User: The target is a GNAT family acetyltransferase from Terracoccus luteus.

Target sequence: MSDAAGQDRWLIELGDVTDPASEALLRRLVVELLERAAGEGASPSPDELEDGWDRLRRDDLAPPTGVFVVARRGGEDGPLVGCVGLLRQRGSDRGRSAELRHLYVRPAERGTGVAPGLLASAEEVARVWGARQVRAVVRDEQVEARSLLVRNGWRADPACGDGRLTLELG

Starting binder: SEEELVEMLIELIEEQLEAFKEFVEENADEEDEEERARKMFLAVIRLFALVQDKMEYLSDEHAKKVKKKVRKFYKKVRKIFRSQ

Here is the predicted structure of the unmutated complex.
Amino acid sequence: MSDAAGQDRWLIELGDVTDPASEALLRRLVVELLERAAGEGASPSPDELEDGWDRLRRDDLAPPTGVFVVARRGGEDGPLVGCVGLLRQRGSDRGRSAELRHLYVRPAERGTGVAPGLLASAEEVARVWGARQVRAVVRDEQVEARSLLVRNGWRADPACGDGRLTLELG
Amino acid sequence: SEEELVEMLIELIEEQLEAFKEFVEENADEEDEEERARKMFLAVIRLFALVQDKMEYLSDEHAKKVKKKVRKFYKKVRKIFRSQ
Repeated sequence: MSDAAGQDRWLIELGDVTDPASEALLRRLVVELLERAAGEGASPSPDELEDGWDRLRRDDLAPPTGVFVVARRGGEDGPLVGCVGLLRQRGSDRGRSAELRHLYVRPAERGTGVAPGLLASAEEVARVWGARQVRAVVRDEQVEARSLLVRNGWRADPACGDGRLTLELG
Repeated sequence: SEEELVEMLIELIEEQLEAFKEFVEENADEEDEEERARKMFLAVIRLFALVQDKMEYLSDEHAKKVKKKVRKFYKKVRKIFRSQ
């Protein structure tokens, strides 16, 4: 969160994946993931981009079974600078869990506190949902997201290898 | 019956919209814009948790009906939130 002067502040708010600004932000995430997976200098084809978008939007990130959270800079008409999704899982004999999806911050906004703010908001939602744990699959190429999660108490599952991180709530 | 539960949940959703409007009015004077936004954000999340817990007892068909109403309610709540 920013307490910077005036009109440059950003705030966490409830989002909707069907908003054009949200779609644009999520499509940037898809582009970044595909570019990192392909290596520097590679550009994903239009078909690869559309496939990635189709897979991403299969997540039902809308109440009541999910939520989409955004960070917006500069007031009501300001740009979205980051997002995170959360899926509410059904309870089990090990308790209720949540799945964190699509944590993303625009490159120009990294290092400004937006990603930690989004993560904190998602964890609070999971607590309100009564979840005992939150899970995420974070690929190796998502270096910034993985580092942030680990710094915030998320731990790798030794049985699952790279990619899966879990936060115990308490 | 599931039909009675669906009707109850729809009524709950509608009552929660009015409660949310009252909550917004009660917090209109919060000077800390970030704290006001956080309070409103969490209030909405708590409302949905109540509905979700009850939806787990519904068939997929009935759950779809309730989900549609929740999404209409969500659009109204977001409009109120953004106007603050």

Model: None of these binders has been made or tested, so every structure and outcome here is a prediction.

User: The first candidate carries E34→Q, I45→V and R71→E. Binder E34 touches target M1 and L11, I45 meets V67, V125 and V128, and R71 contacts D60, A62 and P63. What happens?

Model: Computed binding hardly moves, so the starting design stays. Q34 hydrogen-bonds to the target's W10 backbone, V45 loses V67, and E71 has no lasting partner. R71's salt bridge to D60 may be dispensable.

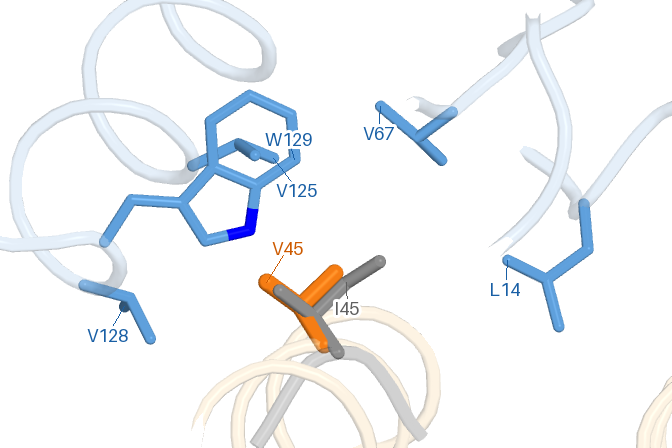
I45→V near target V67, V125 and V128, with the old side chain gray, the new one orange and target residues blue. Here and below, any dashes link polar atoms that lie close in one sampled model; the text follows the consensus of the predictions, so the two can differ.

User: What about V44→M, F48→Y and D53→A in helix 2? They start against target L14, the P63–P64 loop and the R88/R96 pair, respectively.

Model: The modelled interaction gets much weaker. M44 keeps L14 and Y48 meets P63 and V67, but A53 cannot form aspartate's salt bridges with the arginines. That is a plausible cause, though it isn't isolated.

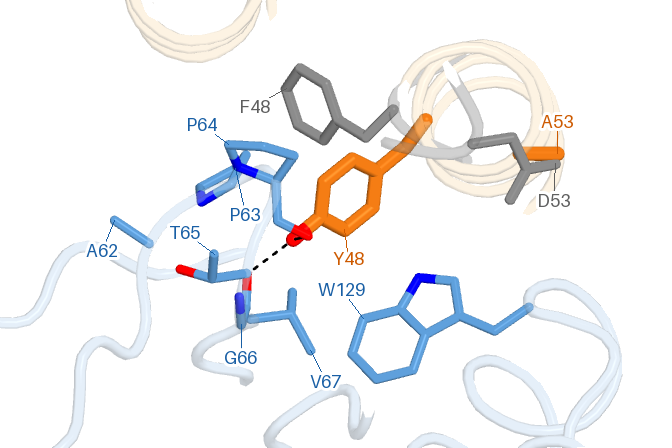
F48→Y and D53→A, with target P63, P64 and V67.

User: Next are Q52→E, V70→I and R78→E. Binder Q52 touches target P64, T65 and R88, V70 touches P63 and P64, and R78 binds the L14 backbone, D16 and D19.

Model: Predicted affinity decreases sharply. E52 pairs with target R88 and I70 keeps only P64. E78 puts a negative charge beside target D16, so repulsion replacing salt bridges may be responsible.

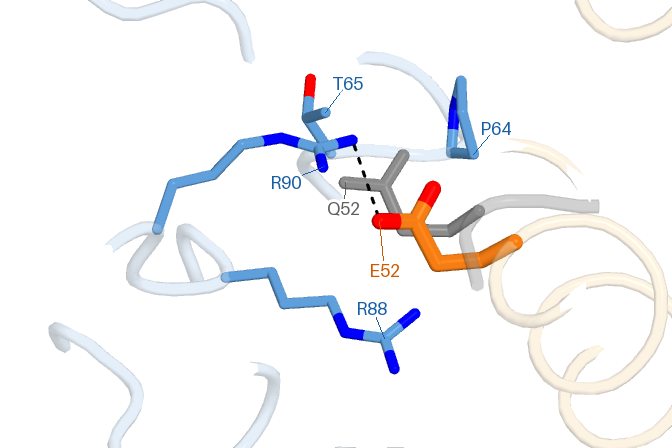
Q52→E beside target P64, T65 and R88.

User: And F41→L alone? This helix 2 phenylalanine rests against target E13, L14, V69 and V125.

Model: It is predicted to boost binding, making this the best design so far. L41 contacts target I12, L14 and V69, while binder R38 gains E124 and F81 gains L14. A smaller hydrophobic side chain may let the helix settle better against these strands.

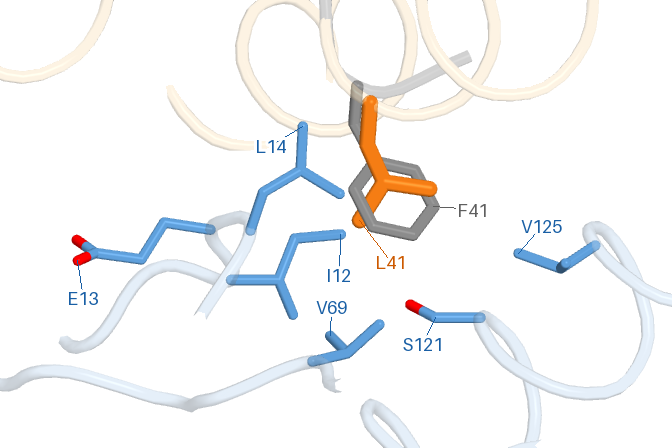
F41→L among target I12, L14, V69 and V125.

User: With L41 in place, what does Y74→H do? In helix 3, Y74 touches target L14 and P63 and hydrogen-bonds to the G15 backbone.

Model: Computed binding goes down steeply. The binder shifts, H74 ends up at target E124 and V128, and binder L41 and V44 lose L14. Histidine's smaller, polar ring apparently fails to hold the original position.

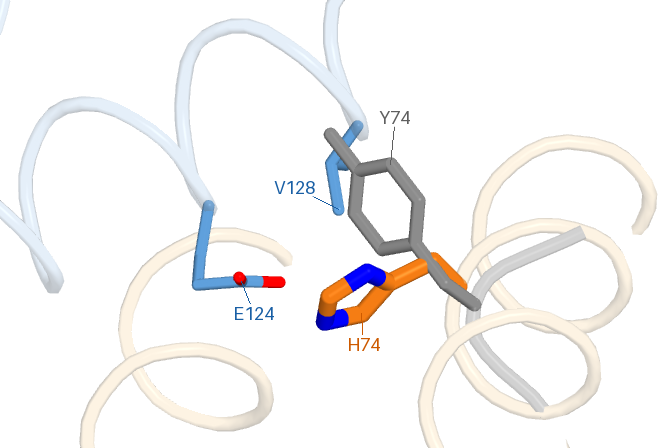
Y74→H near target E124 and V128, with the old binder overlaid on the new pose.

User: How about L42→W, I45→L and E56→Q? Binder L42 touches target E124, I45 sits among V67, V125, V128 and W129, and E56 has no stable contact.

Model: Together they are predicted to diminish binding greatly. W42 spreads over the target helix and Q56 hydrogen-bonds to R90, but L45 loses V128 and W129. Binder R38 also loses its salt bridge to E124, perhaps crowded out by the tryptophan.

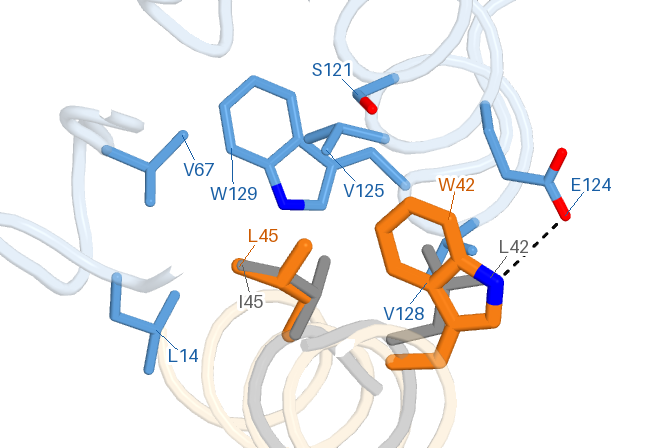
I45→L and L42→W against target E124, V125, V128 and W129.

User: Consider A37→N and R82→V. Binder A37 grazes target I12, and R82 lies near the similarly charged R72.

Model: Predicted affinity is about the same, and neither is kept. N37 hydrogen-bonds to the target's I12 backbone and V82 touches E76. Removing the like-charge pairing brings no evident benefit here.

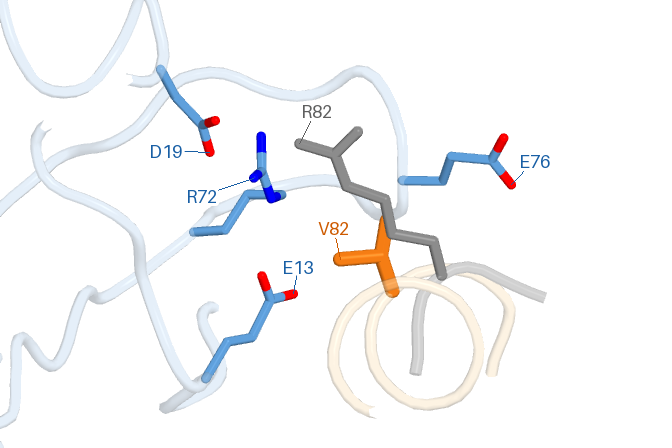
R82→V near target R72 and E76.

User: What if Y74→M replaces the tyrosine lying against target L14, G15 and P63?

Model: The modelled interaction gets weaker. M74 still touches L14 and P63, but the G15 hydrogen bond disappears and binder V44 loses L14. A flexible, nonpolar chain may fill this spot less well than the ring.

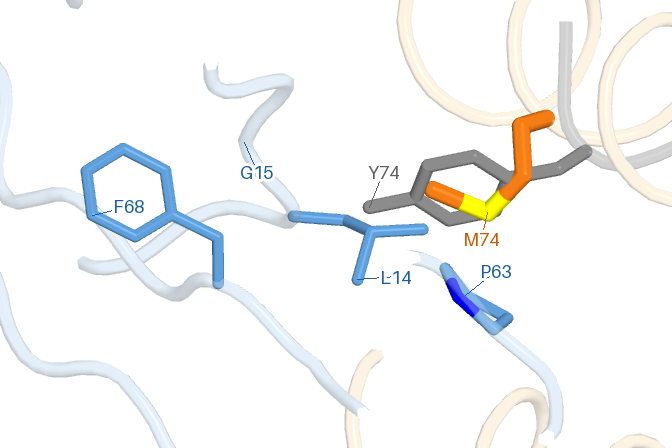
Y74→M between target L14, G15 and P63.

User: And Y74→F, removing just the hydroxyl that bonds to target G15?

Model: Computed binding is essentially level, so tyrosine stays. F74 contacts target L14, D16 and P63. This suggests that the hydrogen bond is optional when a six-membered aromatic ring remains.

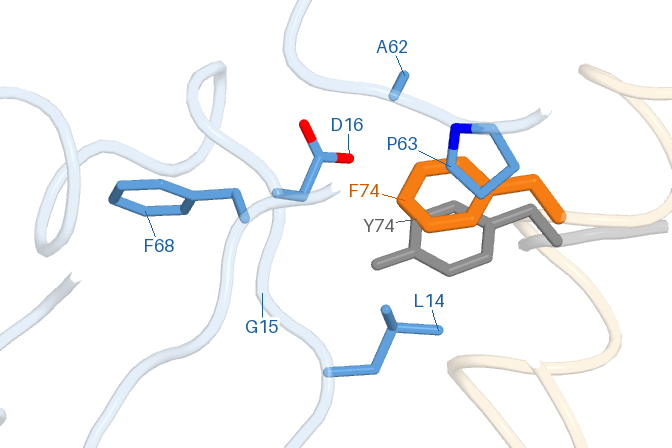
Y74→F beside target L14, D16 and P63.

User: What does Q52→L do, where the glutamine touches target T65 and R88?

Model: The modelled interaction holds steady, and the mutation is dropped. L52 keeps those neighbors and adds P64, so a polar side chain seems unnecessary here.

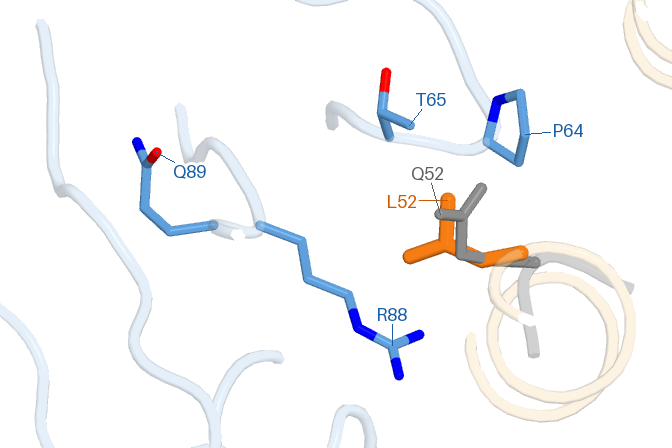
Q52→L near target P64, T65 and R88.

User: Now take R38→E, D53→P and R78→L. The original residues form salt bridges with target E124, R88 and D16/D19, respectively.

Model: Computed binding goes far down, and no reliable bound arrangement emerges. Lost charge pairing could explain it, as could proline disrupting helix 2, but the effects can't be separated.

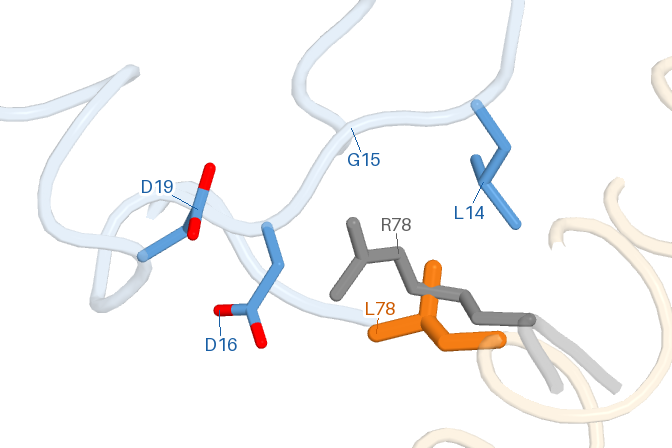
R78→L with target L14, D16 and D19.

User: What about E56→F, at a position without a lasting target contact?

Model: Predicted affinity scarcely changes, so E56 stays. F56 only brushes target G91, probably finding no pocket for its ring.

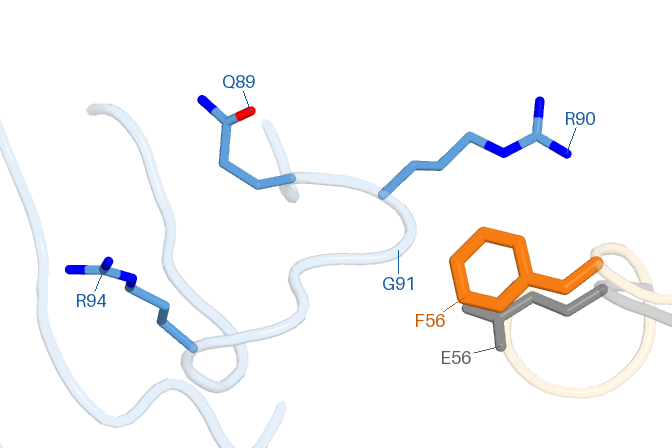
E56→F near target R90 and G91.

User: And F48→S, where the ring rests on target P63?

Model: It is predicted to leave binding much as it is, and isn't kept. S48 touches target P64, while binder A49 gains W129 and Q52 hydrogen-bonds to R88. These contacts may offset the missing ring.

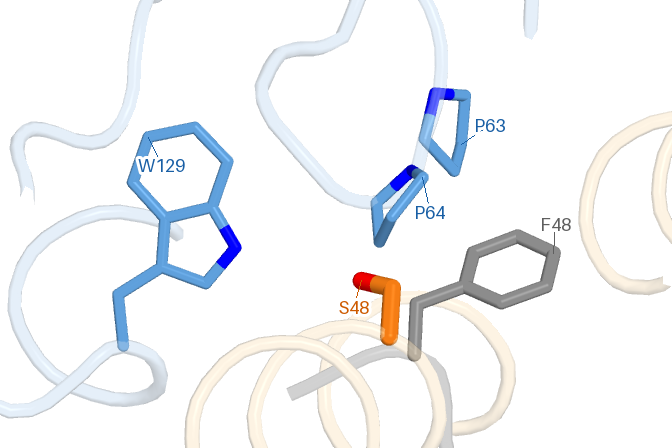
F48→S beside target P63, P64 and W129.

User: The next candidate has E34→S and A49→G. Binder E34 touches target L11, and A49 lightly contacts R88, V128 and W129.

Model: Predicted affinity increases, and this becomes the best design so far. S34 only skims target W10 and L11. The G49 backbone hydrogen-bonds to R88, the binder's I45 backbone bonds to W129, and V51 reaches P64. Losing a methyl group may let helix 2 approach more closely, though either mutation could be responsible.

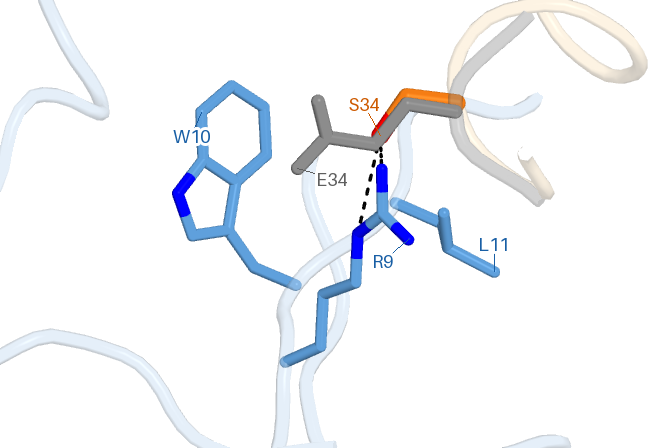
E34→S next to target W10 and L11.

User: Building on that, what about M40→F, F48→Y and R78→K? Binder M40 has no stable partner, F48 covers target P63 and P64, and R78 contacts L14, G15 and D19.

Model: The modelled interaction gets far weaker. F40 finds no partner, and Y48 keeps both prolines. K78 pairs with target D16 and D19 but loses the hydrogen bond to the L14 backbone, hinting that positive charge alone cannot replace arginine.

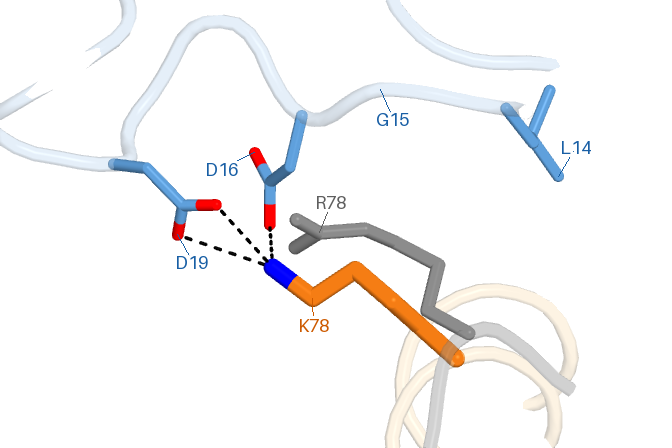
R78→K near target L14, D16 and D19.

User: And F48→Y with Y74→F and F81→R? Binder F48 touches target P63 and P64, Y74 meets L14, G15 and P63, and F81 lies against E13 and L14.

Model: This combination is predicted to diminish binding severely. Y48 and F74 keep their neighbors, but R81 makes only glancing contact with target E13. Y74→F was neutral earlier, so losing F81's hydrophobic contact is a suspect, though unproven.

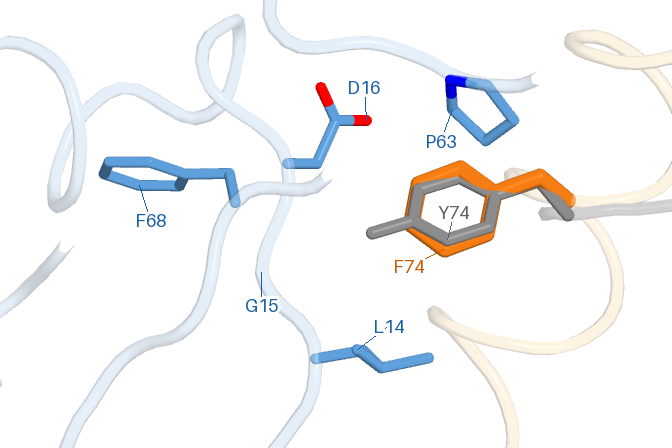
Y74→F beside target L14, G15, D16 and P63.

User: What about M40→F, F48→Y and Y74→Q? Again, binder M40 lacks a partner, F48 covers target P63 and P64, and Y74 meets L14, G15 and P63.

Model: Computed binding goes up, giving a new best design so far. F40 grazes target L14 and Y48 keeps the prolines. Q74 retains L14 and P63 and hydrogen-bonds to D16, which may compensate for the ring in a way methionine cannot. No mutation earns sole credit, but M40→F and F48→Y also accompanied R78→K, which points toward lysine as the cause of that earlier drop.

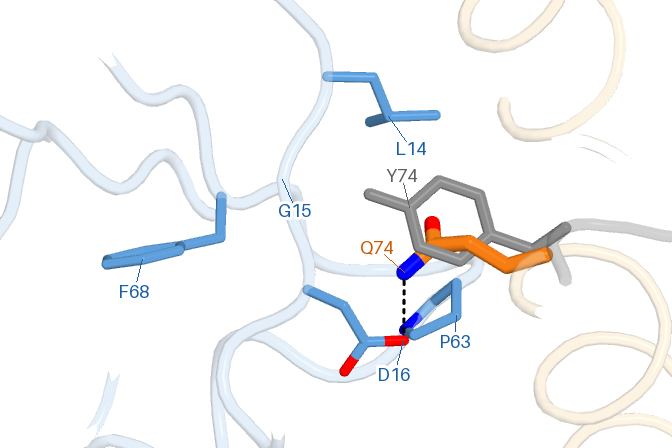
Y74→Q among target L14, D16 and P63.

User: Which design is best overall?

Model: That last candidate, with E34→S, M40→F, F41→L, F48→Y, A49→G and Y74→Q. Its predicted affinity is far above the starting design's, and its interface is modelled with confidence.

Final binder: SEEELVEMLIELIEEQLEAFKEFVEENADEEDESERARKFLLAVIRLYGLVQDKMEYLSDEHAKKVKKKVRKFQKKVRKIFRSQ

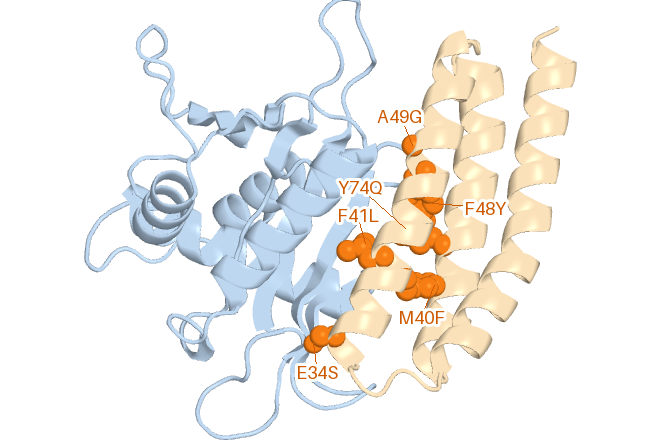
The final complex, with the target pale blue, the binder pale orange and side chains that differ from the start as orange spheres.

User: What does this target want from a binder?

Model: The predictions favor hydrophobic side chains at binder positions 41, 42, 44 and 45, covering target L14, V67, V69, V125 and V128. Leucine beats phenylalanine at 41, the one improvement traced to a single mutation. Glycine at 49, introduced with serine at 34, suits the approach to target R88. Position 74 needs to lie against target L14 and P63, using tyrosine, phenylalanine or, alongside F40 and Y48, glutamine.

Around that core, they favor binder D53 facing target R88 and R96, R38 facing E124, and R78 at the L14 backbone and the acidic D16–D19 loop. Every candidate replacing these fares much worse, although always with other mutations present. Positions 48, 52 and 56 are more tolerant.

The predictions argue against histidine or methionine at 74 and, less certainly, against tryptophan at 42, arginine at 81 and any replacement of R78, even lysine.